Side-chain replacements in a minibinder against a Rhodobacterales OmpA family protein

The target was an OmpA family protein from Rhodobacterales.

Target sequence: MRNLLLSSALVAASALAANAQSATPYSADDVANFLVDSADLGLNRGICIGTAEECAPPKPKGMDMMINFELDSAELTEEAKASLAVVAQAFEDERLKKARFMIEGHTDARGTENYNGNLSEDRAASVKAYLIGLGVTEERLSAMGFGESTPRTEDPMDPENRRVELRIDLQ

Starting minibinder: MTEEEKKEEEKKKKIQRIGKLIMQLHLYQDEHPDPKDKELEKKYGFLDDDDEELEKLSDEEVDERIEDLEAALEEAKSQ

This is the structural model for those sequences.
Amino acid sequence: MRNLLLSSALVAASALAANAQSATPYSADDVANFLVDSADLGLNRGICIGTAEECAPPKPKGMDMMINFELDSAELTEEAKASLAVVAQAFEDERLKKARFMIEGHTDARGTENYNGNLSEDRAASVKAYLIGLGVTEERLSAMGFGESTPRTEDPMDPENRRVELRIDLQ
Amino acid sequence: MTEEEKKEEEKKKKIQRIGKLIMQLHLYQDEHPDPKDKELEKKYGFLDDDDEELEKLSDEEVDERIEDLEAALEEAKSQ
């Protein structure tokens, strides 16, 4: 007579779920999915007869990085740094590993065009520099300021126009 | 760098400062509306310059515009 006694020591695995919720406005998957989806839309071409300029694909949609700056500053807040760490993680996605990205600075219409152009360029450069410091290859990133020239809303004075966008660069 | 090139670079920096002061004044007034804001604009003239108009100014006029905007900003904050 073989007696197999299975003594079930029920070790209650007390999984204390440590709910460390991110304070960032998006996850790395959110960023990666946006950029992949925008690249598919940007590459949708049929047969076109014309110059290279006339047949160029539309520019992919930019993602608002939802980063705030102090007034007249290009210095990153701690909240902005946390969001940029999520963005850097998204760039490791297998679908994006050969992609390049444009970091675009934008302002509202307060001030002059030249001031806003320079401020937005400095803000985009600060974001690029921080991502490089997180290990993103410099050749994957470009930074450009657009000042007030491309508002996202109907009111050029709208604070929502003060933003940094992330766009997949198809060149 | 020639003396003329140094003066032009300095003027460009001053025009940037004007743009910053205009932005600061507008943002302050939007955040702290005051019935005296119209009197402030009349006292210091029309302060909503664009870059094309600013580039036409003489060096002396650029310096005066900076002084006027600094004074307007300080007066707005003291209201």

All structures were predicted, and effects on binding were inferred from their interface scores rather than measured.

The first variant changed binder Asp51 to Gly and Glu55 to Leu, both in helix 3. Asp51 had hydrogen-bonded to the backbone of target Glu113 and Asn114, despite Glu113's like charge, while Glu55 only grazed Asn114. Predicted binding was reduced. No reliable pose emerged, perhaps because glycine lacks a side chain to accept those bonds.

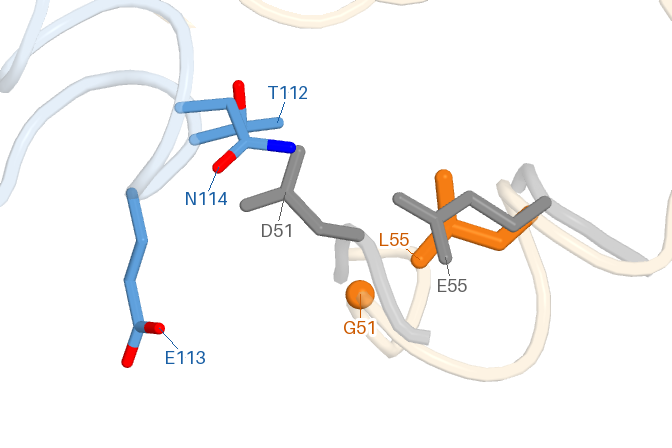
Asp51 to Gly and Glu55 to Leu, overlaid on the parent pose near target Glu113 and Asn114, with old side chains gray, new ones orange and target residues blue. Dashes in these pictures mark polar contacts in a single prediction; the text counts only contacts that most of the models share.

Next, Asp51 to Asn was paired with Asp30 to Tyr, at a helix 1 position that formed a salt bridge with target Arg110. The variant was inferior by the score and could not be placed with confidence. Neutralizing either carboxylate could have been responsible.

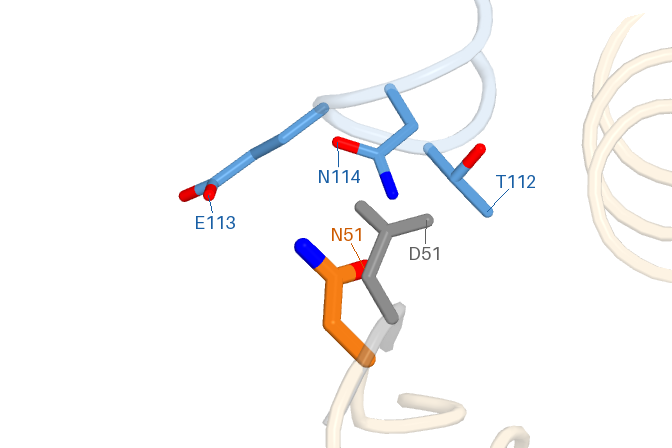
Asp51 to Asn on the parent pose, beside target Glu113 and Asn114.

Asp51 to Thr came with Ile22 to Thr, where the helix 1 isoleucine had rested against target Gly111. Predicted binding fell, leaving the pose uncertain. Threonine may have covered Gly111 less well, or been a poor substitute for aspartate against the target backbone.

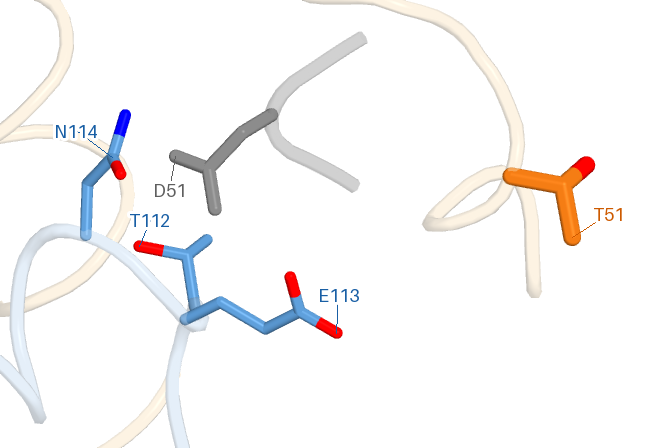
Asp51 to Thr on the parent pose, near target Glu113 and Asn114.

Gly19 to His and His26 to Asp both lay in helix 1. Gly19 had brushed target Gly111, Thr112 and Tyr115, and His26 had leaned on Arg110. This pair was inferior by the score, with no dependable pose. Aspartate should complement arginine, but it may have been too short, or His19 too bulky.

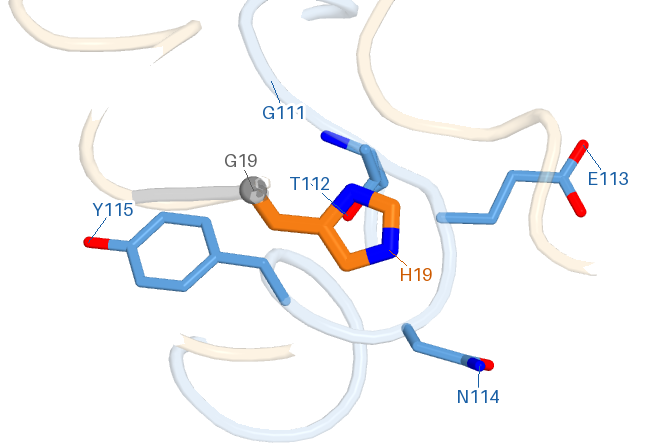
Gly19 to His on the parent pose, facing target Gly111, Thr112 and Tyr115.

Ile22 to Thr, opposite target Gly111, returned with Leu54 to Val, at a helix 3 position just touching target Thr112. Predicted binding was reduced. The placement was unresolved, although shrinking both side chains might have loosened the fit against this loop.

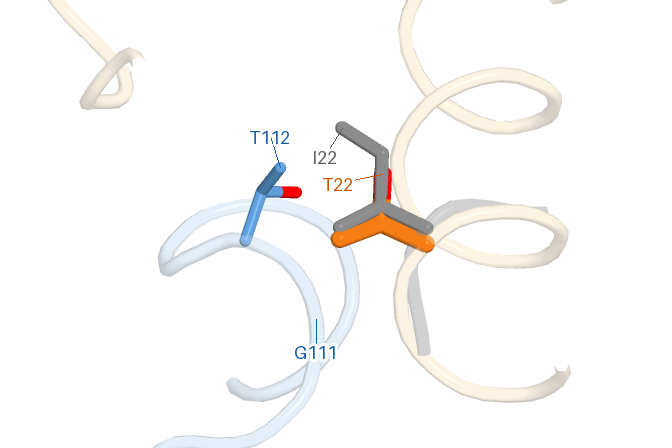
Ile22 to Thr beside target Gly111 and Thr112.

Leu27 to Tyr altered a helix 1 residue lying against target Leu71 and Arg110, and Glu55 to Trp altered the marginal contact with Asn114. The result was inferior by the score. No convincing complex formed, and either large ring might have been hard to accommodate.

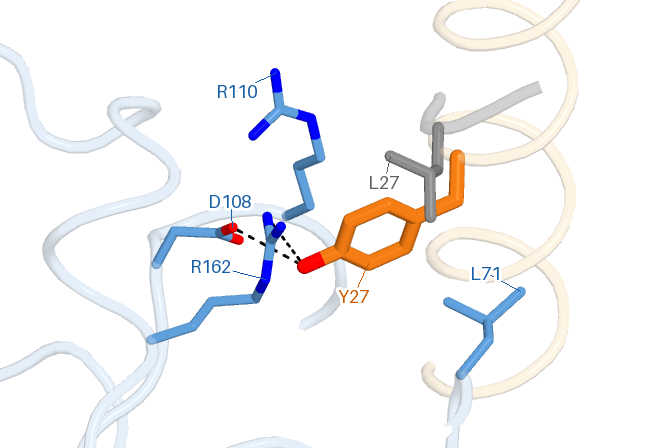
Leu27 to Tyr among target Leu71, Arg110 and Arg162.

Gly19 to Phe, by target Gly111 and Tyr115, was combined with Leu27 to Ile, by Leu71 and Arg110. Predicted binding dropped and the pose was unreliable. Crowding at position 19 seemed plausible, though isoleucine's different branching could also have mattered.

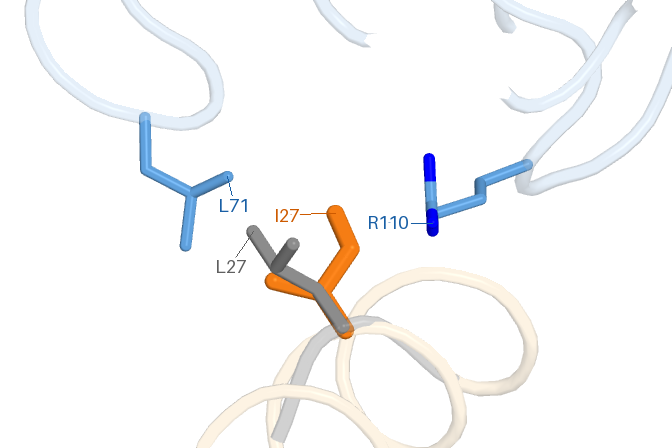
Leu27 to Ile on the parent pose, with target Leu71 and Arg110.

Met23 to Gln replaced a helix 1 side chain nestled among target Asp72, Arg110 and Tyr115, while Asp51 to Asn revisited the backbone contact at Glu113 and Asn114. The variant was inferior by the score and had no trustworthy pose. A polar amide may have suited methionine's niche poorly, but Asn51 was also a suspect.

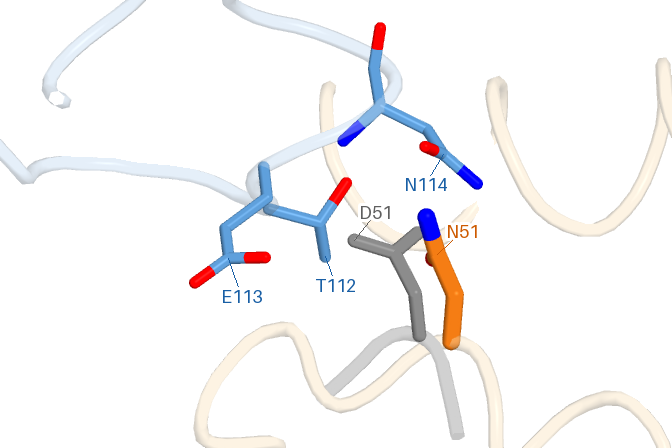
Asp51 to Asn on the parent pose, next to target Thr112, Glu113 and Asn114.

Ile22 to Lys and His26 to Glu changed the residues resting on target Gly111 and Arg110, respectively. Predicted binding was greatly improved, and this became the parent sequence. Lys22 still lay against Gly111, while Glu26 kept the Arg110 contact and added a hydrogen bond to the Gly111 backbone. Binder Gln16 and Asp51 each lost a hydrogen bond to target Asn114. Glutamate may have offered reach that aspartate lacked, and Lys22, a helical turn away, could have steadied it, but their contributions were not separated.

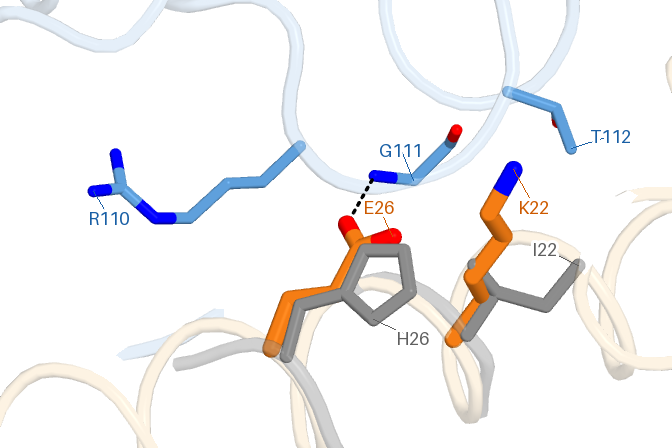
His26 to Glu and Ile22 to Lys against target Arg110, Gly111 and Thr112.

On this background came Gly19 to Thr and Leu54 to Gln, both at positions that skimmed target Thr112. Predicted binding was sharply reduced, and no reliable pose remained. As with histidine and phenylalanine, a side chain at position 19 may have kept the helix from approaching the target, though Gln54 could have contributed.

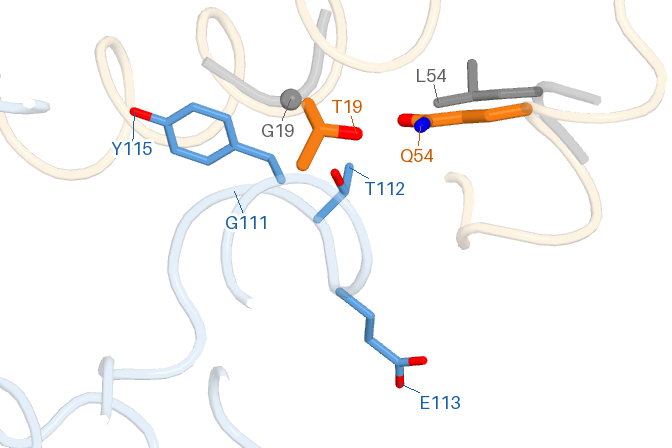
Gly19 to Thr and Leu54 to Gln on the parent pose, near target Gly111, Thr112 and Tyr115.

Asp49 to Glu, in a binder loop, accompanied Leu54 to Phe. Both original residues had only grazed target Thr112. Predicted binding was essentially unchanged, and the parent sequence was kept. Glu49 made no persistent contact and Phe54 stayed peripheral, which probably explained the tolerance, although binder Gln16 regained its hydrogen bond to the target Asn114 backbone.

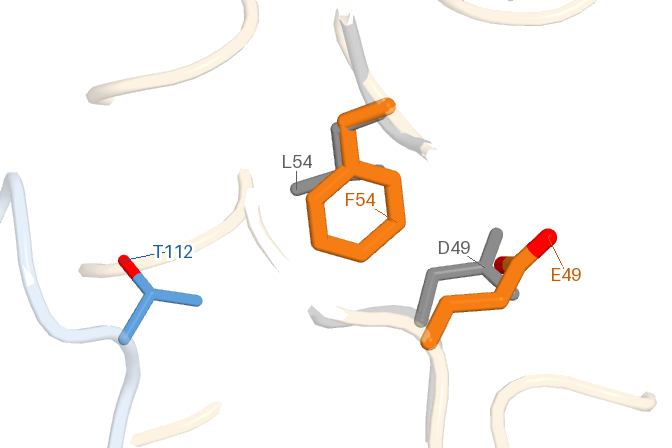
Leu54 to Phe and Asp49 to Glu around target Thr112.

Ile15 to Leu changed a helix 1 residue with no lasting target contact, and Leu27 to Asp changed the one against target Leu71 and Arg110. The variant was superior by the score and became the parent sequence. Asp27 still touched Leu71 and formed a salt bridge with target Arg162, which leucine, isoleucine and tyrosine could not supply. That was the likeliest explanation, but an indirect effect of Leu15, still out of contact, was possible. Neighboring Gln16 gained packing against target Tyr115 and a hydrogen bond to the Asn114 backbone.

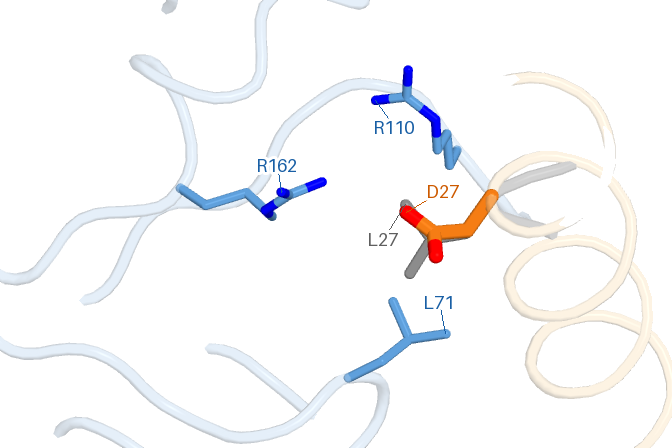
Leu27 to Asp with target Leu71, Arg110 and Arg162.

Glu26 to Ile and Asp27 to Gly then replaced the acids engaging target Arg110, Gly111, Leu71 and Arg162. Predicted binding fell steeply, with no dependable pose. Neither new side chain could supply the polar interactions, and glycine may also have destabilized the helix.

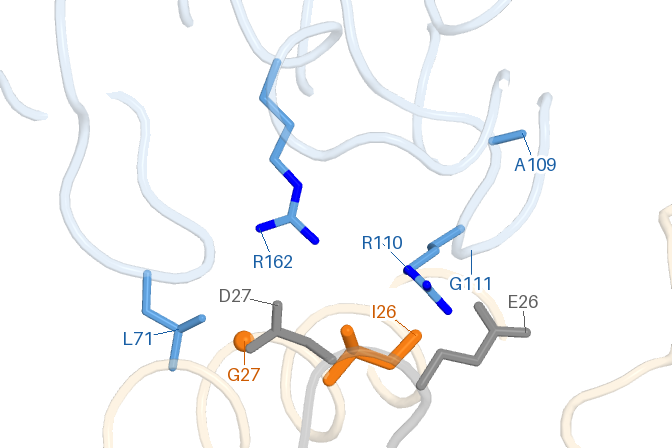
Glu26 to Ile and Asp27 to Gly near target Leu71, Arg110, Gly111 and Arg162.

Gln24 to Val removed a helix 1 hydrogen bond to target Asp72, and Leu47 to Thr changed a loop residue with no steady target contact. Predicted binding improved, and both replacements entered the parent sequence. Val24 settled against target Leu71, suggesting that nonpolar packing was worth more here than the hydrogen bond. Thr47 stayed off the interface, though an indirect contribution could not be excluded.

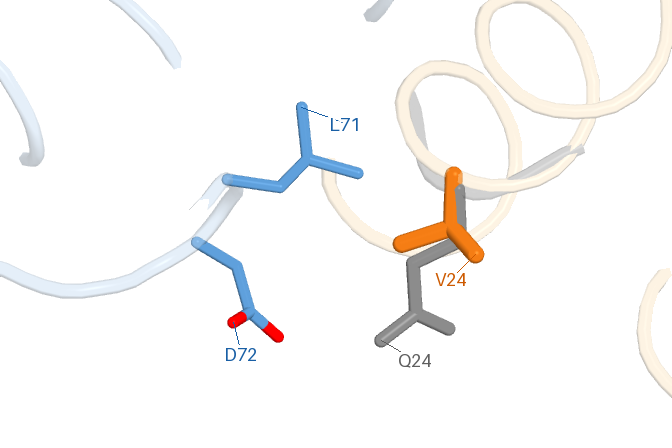
Gln24 to Val beside target Leu71 and Asp72.

Lys20 to Arg changed a helix 1 residue that salt-bridged target Asp72 and lay on Tyr115. With it came Met23 to Val, where methionine now spanned Leu71, Asp72, Arg110 and Tyr115. The variant was far inferior by the score. Arg20 kept the salt bridge but no longer packed against Asp72, Val23 lost Leu71 and Asp72, and binder Asp27 also lost Leu71. Valine was probably too short to fill the space, although arginine may have shared the cost.

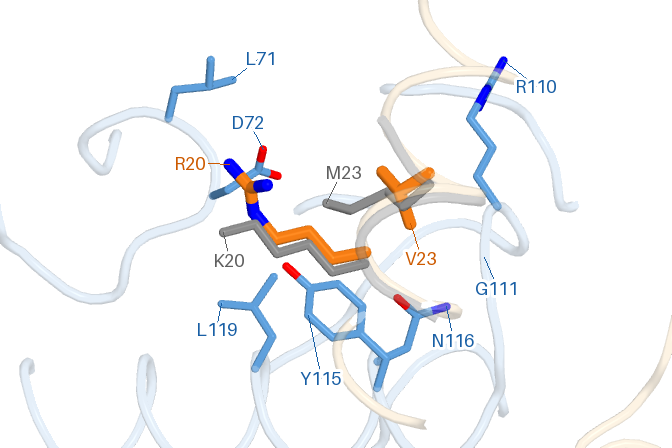
Met23 to Val and Lys20 to Arg among target Leu71, Asp72, Arg110 and Tyr115.

Asp30 to His and Asp51 to Phe replaced the salt bridge to target Arg110 and the backbone hydrogen bonds at Glu113 and Asn114. Predicted binding was much reduced. His30 merely rested on Arg110, and Phe51 lay against Thr112, which binder Lys22 no longer packed on. New hydrogen bonds, from binder Gln16 to target Asn114 and from Lys22 to the Gly111 backbone, apparently could not make up for the lost carboxylates.

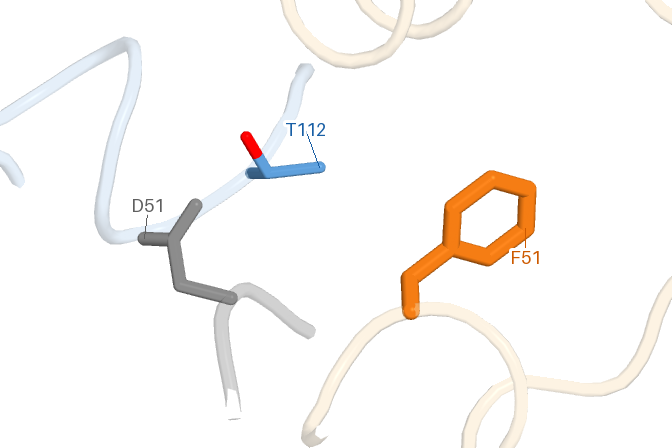
Asp51 to Phe near target Thr112, with the parent binder overlaid on the new pose.

Met23 to Pro and Glu26 to Ser changed the residue between target Leu71 and Tyr115 and the one bonded to the Gly111 backbone. The variant was markedly inferior by the score and could not be confidently placed. Proline probably distorted helix 1 and gave up methionine's packing, while serine may have fallen short of Gly111.

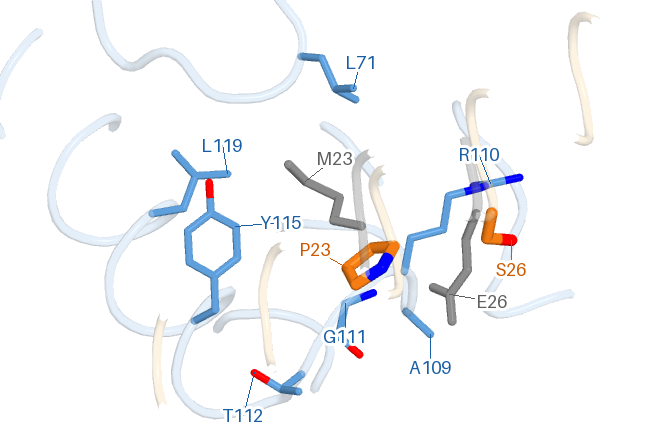
Met23 to Pro and Glu26 to Ser on the parent pose, near target Leu71, Arg110, Gly111 and Tyr115.

The best design overall carried Ile15 to Leu, Ile22 to Lys, Gln24 to Val, His26 to Glu, Leu27 to Asp and Leu47 to Thr. It was far superior to the start by the score, and its interface was predicted with confidence.

Final sequence: MTEEEKKEEEKKKKLQRIGKLKMVLEDYQDEHPDPKDKELEKKYGFTDDDDEELEKLSDEEVDERIEDLEAALEEAKSQ

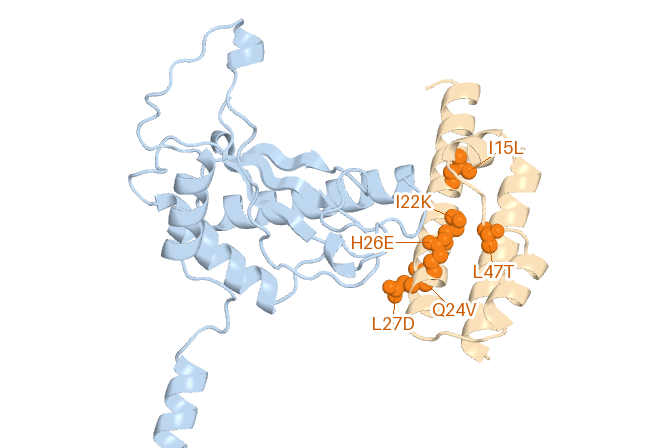
The final complex, with the target pale blue, the binder pale orange and side chains that differ from the start as orange spheres.

The predictions favored a binder whose first helix carried most of the interface, presenting acids to the target's basic loop residues: Glu26 against Arg110 and the Gly111 backbone, Asp27 to Arg162, and Asp30 to Arg110. Beside these, they favored a long, flexible, nonpolar Met23 between target Leu71 and Tyr115, and a small hydrophobic Val24 on Leu71. Binder Lys20 paired with target Asp72, Lys22 lay along Gly111 and Thr112, and Gln16 rested on Tyr115 and hydrogen-bonded to Asn118. From helix 3, Asp51 engaged the target backbone at Glu113 and Asn114, and every variant that replaced it was inferior by the score.

Because replacements always came in pairs, these preferences remain inferences. The predictions argued against adding a side chain at binder position 19, putting a short, polar or helix-breaking residue at 23, or giving up the carboxylates at 26, 27, 30 and 51.